# Substitutions in a nanobody modeled against a Xanthomonas dehydratase

Target, a Xanthomonas dehydratase or one domain of it: MVVLDHVLQAVEALHGPRAAARLPQVKFVQPLLPGQTASILLEGEGPRWRFRVQRDDALLVSGELVAEAAA

Starting nanobody (VHH): QVKLEESGGGSVQTGGSLRLTCAASGRTSGLLTMGWFRQAPGKEREFVSGINLANGRTGYADSVKGRFTISRDNAKNTVDLQMNSLKPEDTAIYYCAADHRIAINGFNFEWDYWGQGTQVTVSS

Predicted complex (target, then binder):
Amino acid sequence: MVVLDHVLQAVEALHGPRAAARLPQVKFVQPLLPGQTASILLEGEGPRWRFRVQRDDALLVSGELVAEAAA
Amino acid sequence: QVKLEESGGGSVQTGGSLRLTCAASGRTSGLLTMGWFRQAPGKEREFVSGINLANGRTGYADSVKGRFTISRDNAKNTVDLQMNSLKPEDTAIYYCAADHRIAINGFNFEWDYWGQGTQVTVSS
């Protein structure tokens, strides 16, 4: 939940408001425990983005987000 | 290539205020985090403040909390640090930093882009 909220917020900050977000692919490699820090890298121009969540060079989550511009 | 330029540094007496500005230029699309670090002579560079450009959340080092305020102006690609109630211990070179990543639960990662720094001197 928290990780995916951050990913959508990043997309909206860079590309504008989005609607009907879908996650066609998400891979959870390791959990992010409460209080741990992690970084998010976002790639793409839309309506499809790839994202990676890392902590100390370890991959925690990767996936794709698809979202169309809001009307 | 992102270029960061700091301005607003200078000398002030204890209790005074200064406002630092960091302007980003070049390939600034995709920046998601901006912030400030500082380095006093003989000490390691330390985090001062950061802002998550995606959601506006801010963070501060304990030593500046309540006295410093970070803010952004997306129209100008700038981030400001308002420094109030300055103390001699705040004397340092202040560096702007930025990154294409955002952090969850803090600002603790290796930032990619750095400015050249601006001197802040607080006299007693």
């Amino acid at each position: 939940m928290v990780v995916l909220d951050h990913v959508l917020q990043a997309v909206e900050a860079l590309h504008g408001p989005r609607a009907a977000a879908r996650l066609p692919q998400v891979k959870f490699v390791q959990p992010l425990l409460p209080g741990q820090t992690a970084s998010i890298l976002l790639e793409g121009e839309g309506p499809r983005w790839r994202f990676r969540v890392q902590r100390d060079d370890a991959l925690l989550v990767s996936g794709e987000l698809v979202a169309e511009a809001a009307a | 290539q992102v270029k960061l330029e700091e301005s607003g540094g200078g000398s002030v007496q204890t209790g005074g205020s200064l406002r630092l500005t960091c302007a980003a230029s070049g390939r600034t699309s995709g920046l998601l985090t901006m912030g400030w670090f500082r380095q006093a002579p003989g000490k390691e560079r330390e985090f001062v403040s950061g802002i998550n450009l995606a959601n506006g959340r801010t963070g501060y080092a304990d030593s500046v909390k309540g006295r410093f305020t970070i803010s952004r102006d997306n129209a100008k690609n700038t981030v400001d640090l308002q420094m109030n109630s300055l103390k001699p211990e705040d004397t340092a070179i202040y560096y702007c930093a930025a990154d294409h990543r955002i952090a969850i639960n803090g600002f603790n990662f290796e930032w990619d882009y750095w400015g050249q720094g601006t001197q802040v001197t607080v006299s007693s």

The target site comprised a helix (His6, Ala10, Ala13, Leu14), strands (Ala38 to Leu42, Val53, Gln54) and loops (Leu32, Gly35 to Thr37, Asp56). All structures and binding outcomes were computed, not measured.

Each round modified the baseline, the best design up to that point. Numbering is sequential along each chain rather than by an antibody scheme, and residues belong to the binder unless assigned to the target.

## Round 1: Ile101 and Asp103

Modeling suggested that isoleucine in place of Arg101 and aspartate in place of Ala103 loosened binding. Both made CDR3 less positive, but neither the start nor the variant had a reliable pose to explain the result. The start remained the baseline.

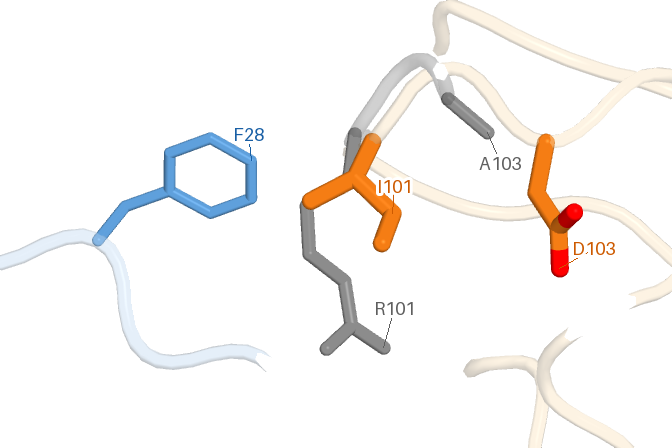
Ile101 and Asp103 are shown with target Phe28, with old side chains gray, new ones orange and target residues blue. Each close-up shows one of several predicted models, with close polar atoms joined by dashes; the text follows the consensus of the predictions, so the two can differ.

## Round 2: Ala32 and Leu104

Alanine in place of Leu32 (CDR1) and leucine in place of Ile104 (CDR3) were likely detrimental to predicted binding. One shortened a side chain and the other moved its branch point. The pose stayed uncertain, and both were dropped.

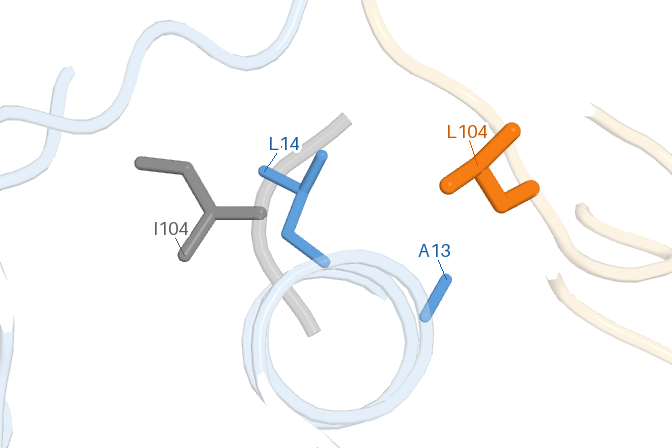
Leu104 is shown with target Ala13 and Leu14.

## Round 3: His32 and Ile53

With histidine in place of Leu32 and isoleucine in place of Leu53 (CDR2), the nanobody was predicted to bind more loosely. No dependable contacts emerged for the polar ring or the leucine isomer, and the baseline stood.

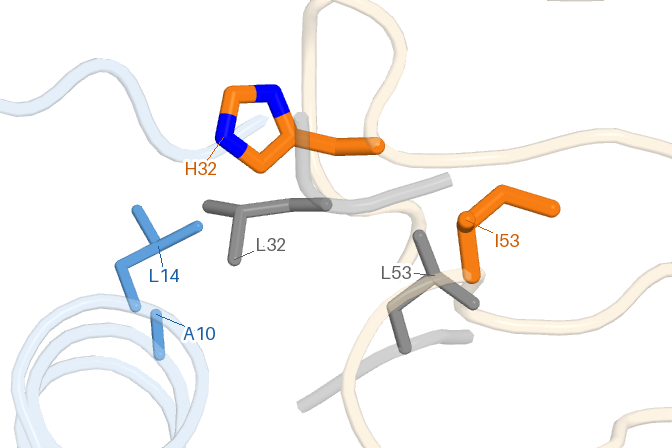
His32 and Ile53 are shown with target Ala10 and Leu14.

## Round 4: Ala30 and Ser102

The model indicated that alanine in place of Gly30 (CDR1) and serine in place of Ile102 (CDR3) weakened binding. The discarded pair restricted a flexible backbone and removed hydrophobic bulk, but without a settled pose the cause remained unknown.

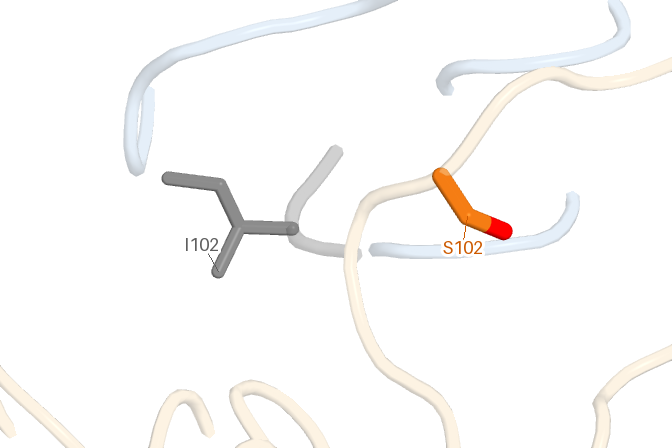
Ser102 is shown with no target residue close enough to draw.

## Round 5: Pro31 and Trp57

Proline in place of Leu31 (CDR1) and tryptophan in place of Arg57 (CDR2) were expected to harm binding. Neither the backbone constraint nor the large aromatic ring yielded a credible complex, so the start was kept.

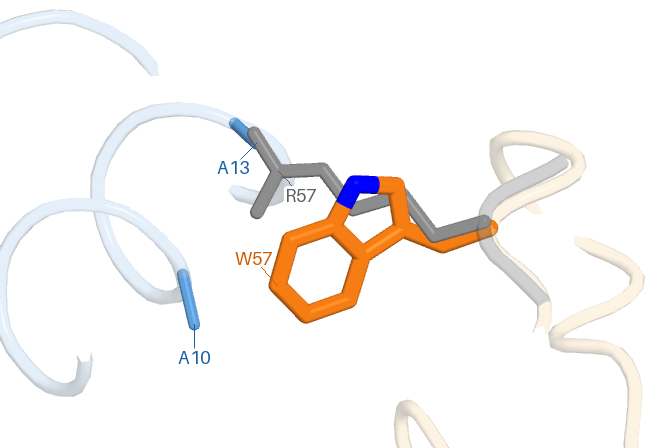
Trp57 is shown with target Ala10 and Ala13.

## Round 6: Trp54, Thr55 and His108

Given tryptophan in place of Ala54, threonine in place of Asn55 and histidine in place of Asn108, the nanobody bound more weakly in the prediction. These CDR2 and CDR3 changes left its placement unresolved and were set aside.

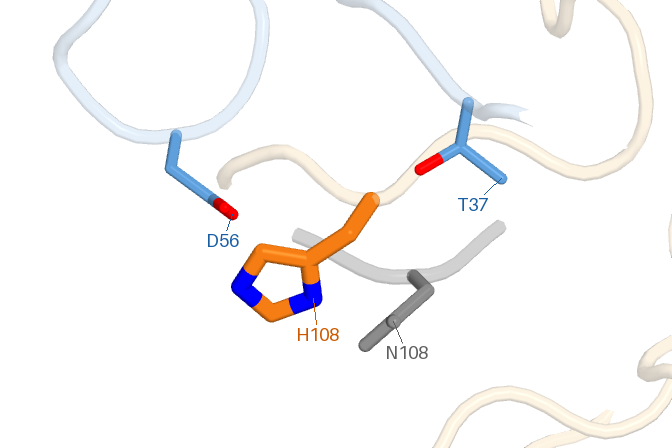
His108 is shown with target Thr37 and Asp56.

## Round 7: His32 and Pro110

The modeled complex suggested that histidine in place of Leu32 and proline in place of Glu110 (CDR3) greatly tightened binding. A well-defined pose appeared, with His32 resting against Leu14 of the target helix and Pro110 grazing target Asp57.

Proline may have stiffened CDR3 or relieved repulsion between glutamate and the target's Asp56 and Asp57. His32 had not sufficed alongside Ile53 in round 3, which pointed toward Pro110 without isolating it. This variant became the baseline.

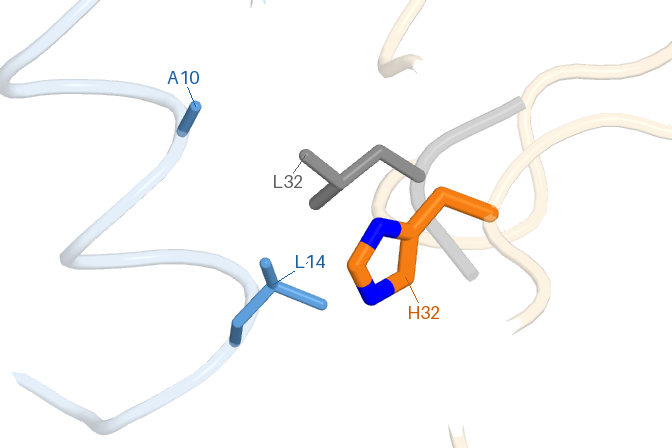
His32 is shown with target Ala10 and Leu14.

## Round 8: Asn32, Asp55 and Tyr111

Asparagine in place of His32, aspartate in place of Asn55 and tyrosine in place of Trp111 were together predicted to benefit binding. Asn32 kept the contact with target Leu14, Asp55 newly brushed target Ala13, and CDR3 position 111 still had no stable partner.

Elsewhere, Arg101 gained packing against target Ile40, while Asn105 shifted from target Thr37 to Gln36. The gain may therefore have come indirectly, through a reseated CDR3. All three substitutions were carried forward.

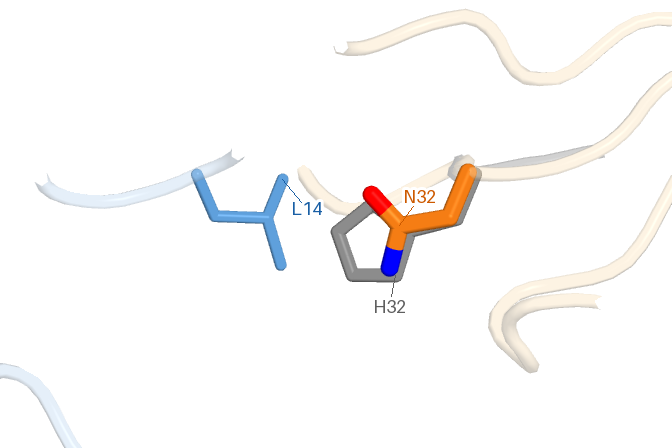
Asn32 is shown with target Leu14.

## Round 9: Met104 and Leu109

With methionine in place of Ile104 and leucine in place of Phe109, both in CDR3, predicted binding was far looser. Ile104 had nestled against target His6, Ala38 and Ile40, making a backbone-to-backbone hydrogen bond with Ala38, while Phe109 had covered target Ser39.

The variant lacked a reliable pose and was dropped. Flexible methionine may have supported the strand-like pairing less well than beta-branched isoleucine.

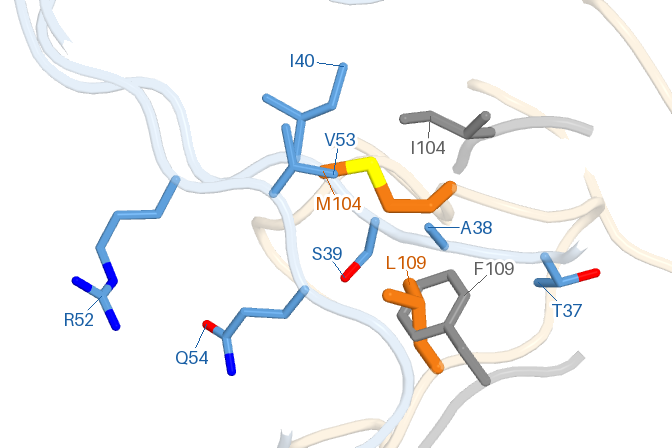
Met104 and Leu109 are overlaid on the baseline pose near target Thr37 to Ile40 and Arg52 to Gln54.

## Round 10: Phe102 and Leu109

Modeling suggested that phenylalanine in place of Ile102 and leucine in place of Phe109 sharply weakened binding. Ile102 had lain against target Ala10 and Ile40, its backbone hydrogen-bonded to that of Ile40. An aromatic ring may have fitted poorly between helix and strand, although Leu109 was shared with round 9 and could have contributed. The pose became uncertain, and the baseline stood.

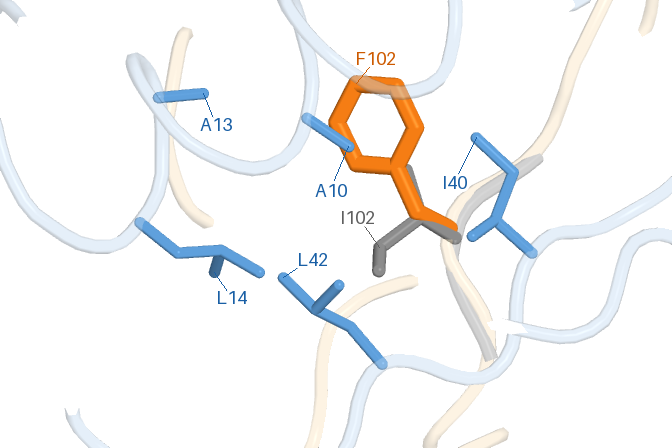
Phe102 is shown with target Ala10, Ala13, Leu14, Ile40 and Leu42.

## Round 11: Met101, Met104, Tyr107 and Tyr109

Methionine in place of Arg101 and Ile104, with tyrosine in place of Phe107 and Phe109, was predicted to be highly detrimental. Arg101 had stretched across target Ser39, Ile40 and Leu41, whereas Phe107 had only skimmed target Thr37. Altering several strand contacts at once plausibly unseated CDR3, and the variant, with no clear pose, was discarded.

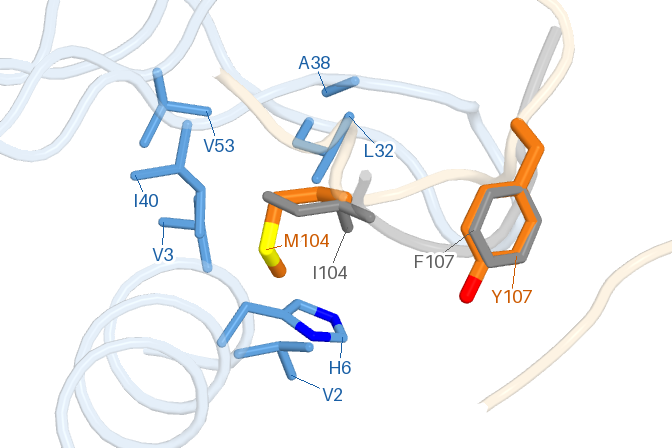
Met104 and Tyr107 are overlaid on the baseline pose near target His6, Leu32, Ala38 and Ile40.

## Round 12: Arg108 and Arg109

With arginine in place of both Asn108 and Phe109, the nanobody was expected to bind much more loosely. Asn108 had made only glancing contact with target Thr37. Long, charged side chains may have been poor substitutes for the nonpolar cover over target Ser39, despite the target's nearby aspartates. No dependable pose remained, and neither was kept.

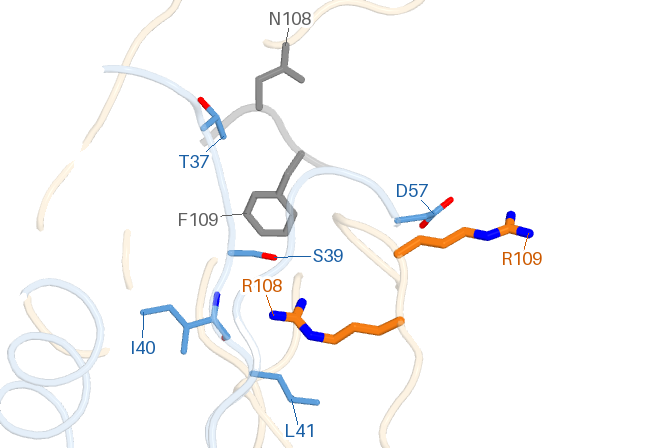
Arg108 and Arg109 are overlaid on the baseline pose near target Thr37, Ser39 and Asp57.

## Round 13: Ile30, Arg100 and Ile109

The model indicated that isoleucine in place of Gly30, arginine in place of His100 (CDR3) and isoleucine in place of Phe109 greatly loosened binding. Only Phe109 had consistently touched the target, at Ser39, so contacts said little about why the pose was lost. Replacing glycine may have strained CDR1. The baseline was retained.

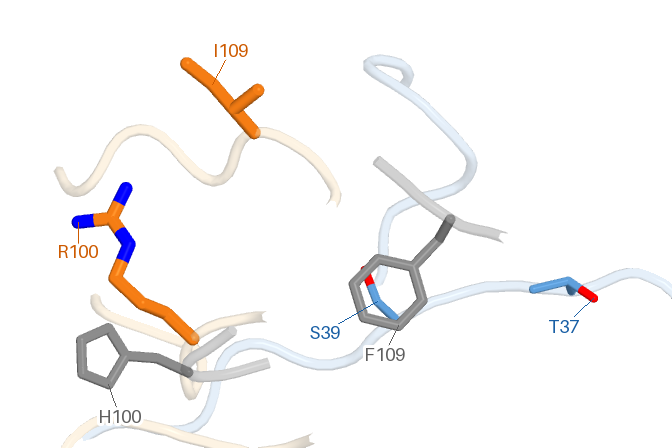
Arg100 and Ile109 are overlaid on the baseline pose near target Thr37 and Ser39.

## Round 14: Gln102, Asn104 and Gln108

Glutamine in place of Ile102 and Asn108, with asparagine in place of Ile104, was likely very harmful to predicted binding. Both isoleucines had packed against target Ile40, and polar amides would be costly to bury on that hydrophobic surface. The variant had no trustworthy pose and was dropped.

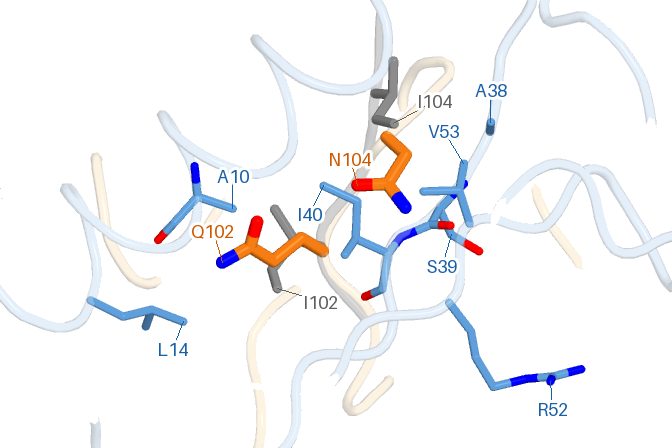
Gln102 and Asn104 are overlaid on the baseline pose near target Ala10, Leu14, Ala38 and Ile40.

## Round 15: Gln102, Val104 and Tyr109

Carrying glutamine in place of Ile102, valine in place of Ile104 and tyrosine in place of Phe109, the nanobody bound far more weakly in the model. Valine preserved beta-branching but offered less bulk toward target His6 and Ile40, while glutamine again put polarity beside target Ala10. Either change, or the new hydroxyl at 109, could have cost the pose. None was adopted.

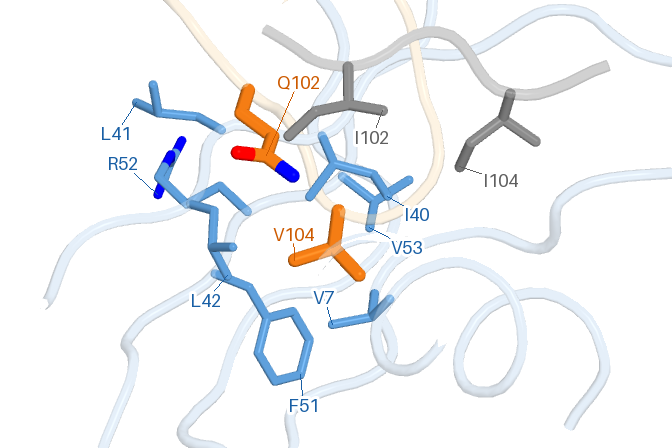
Gln102 and Val104 are overlaid on the baseline pose near target Val7, Ile40, Phe51 and Val53.

## Round 16: Glu101, Glu105, Asn106 and Leu109

Modeling suggested that glutamate in place of Arg101 and Asn105, asparagine in place of Gly106 and leucine in place of Phe109 severely loosened binding. Asn105 had packed against target Gly35 and Gln36 and hydrogen-bonded to the Gln36 backbone, while Gly106 had grazed target Thr37. Added negative charge and reduced flexibility may have disturbed this part of CDR3. The pose was unresolved, and the baseline stood.

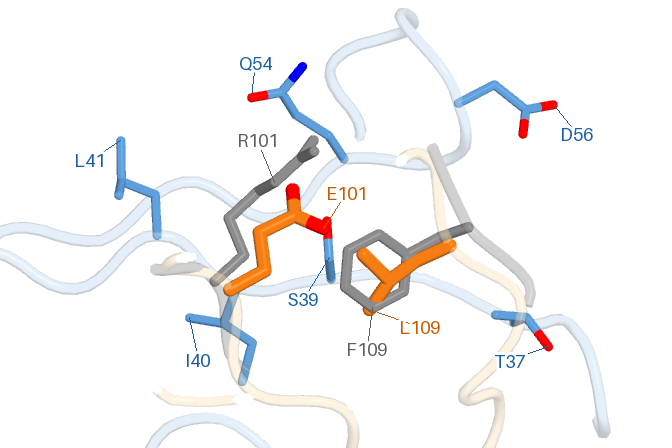
Glu101 and Leu109 are overlaid on the baseline pose near target Ser39, Leu41, Gln54 and Asp56.

## Round 17: Thr101 and Asn110

Threonine in place of Arg101 and asparagine in place of Pro110 were predicted to be strongly detrimental. Threonine probably could not span target Ser39 to Leu41 as arginine had, and asparagine lacked the rigid ring that sat against target Asp56 in the baseline. No convincing pose was found, and both were discarded.

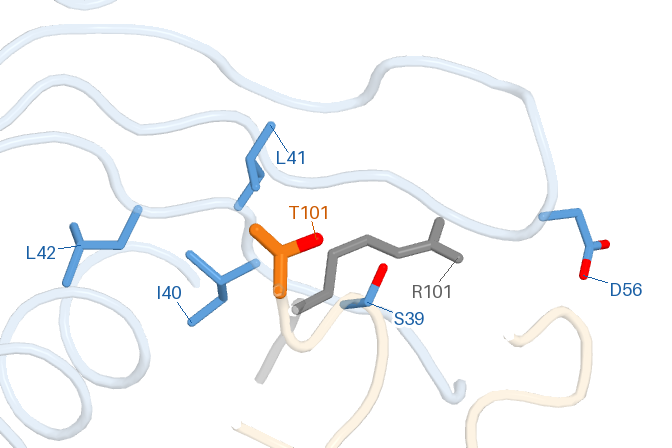
Thr101 is overlaid on the baseline pose near target Ser39 to Leu42 and Asp56.

## Round 18: His32, Leu52, Arg100 and Ile109

With histidine in place of Asn32, leucine in place of Asn52 (CDR2), arginine in place of His100 and isoleucine in place of Phe109, the nanobody was predicted to bind more tightly. His32 and Ile109 preserved the packing on target Leu14 and Ser39, respectively. Arg100 newly brushed target Ile40, and position 52 still made no lasting contact. Asn105 lost packing on target Gln36 but gained a backbone hydrogen bond to target Thr37.

Arg100 and Ile109 had also appeared in round 13, so their outcome depended on their companions: Ile30 may have been harmful there, or His32 and Leu52 helpful here. All four substitutions were kept.

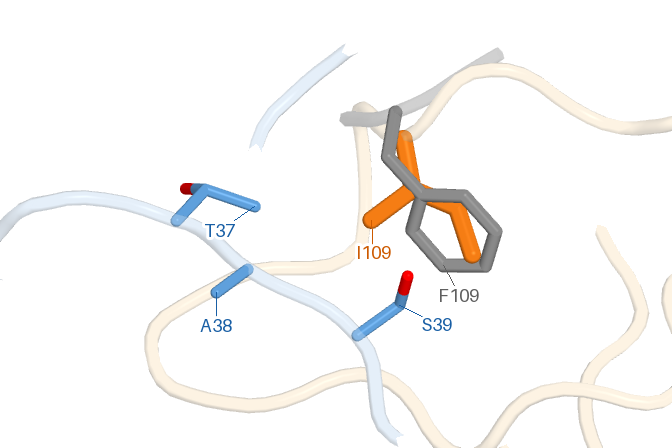
Ile109 is shown with target Thr37, Ala38 and Ser39.

## Resulting design

The round 18 variant was the best overall, with a confidently modeled interface and far stronger predicted binding than the start. It carried His32, Leu52, Asp55, Arg100, Ile109, Pro110 and Tyr111.

Final sequence: QVKLEESGGGSVQTGGSLRLTCAASGRTSGLHTMGWFRQAPGKEREFVSGILLADGRTGYADSVKGRFTISRDNAKNTVDLQMNSLKPEDTAIYYCAADRRIAINGFNIPYDYWGQGTQVTVSS

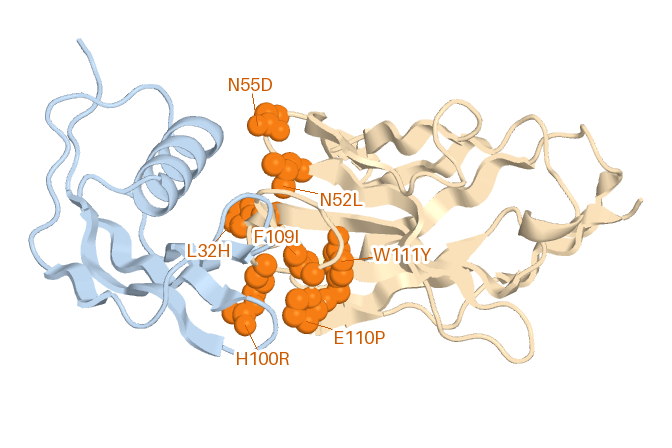
The final complex is shown with the target pale blue, the binder pale orange and side chains differing from the start as orange spheres.

## What the target wants from a binder

The predictions favored a CDR3 that paired with the target strand at Ala38 and Ile40 through backbone hydrogen bonds from Ile104 and Ile102. These branched, nonpolar side chains also reached the target helix, Ile102 at Ala10 and Leu14, and Ile104 at His6. Around them, the preferred arrangement had a long arginine at 101 across target Ser39 to Leu41, asparagine at 105 bonding to target Gln36 and Thr37, and rigid proline at 110 against target Asp56.

There was some latitude at 109, where phenylalanine or isoleucine covered target Ser39, and at 32, where histidine or asparagine met target Leu14. Small Ala54 completed the helix contact at target Ala13.

The predictions argued against replacing Arg101, Ile102 or Ile104, even with other nonpolar residues. Leucine, tyrosine or arginine at 109 and any replacement of Gly30 likewise appeared only in variants predicted to bind worse. Because every round combined substitutions, these preferences remain inferences about individual positions.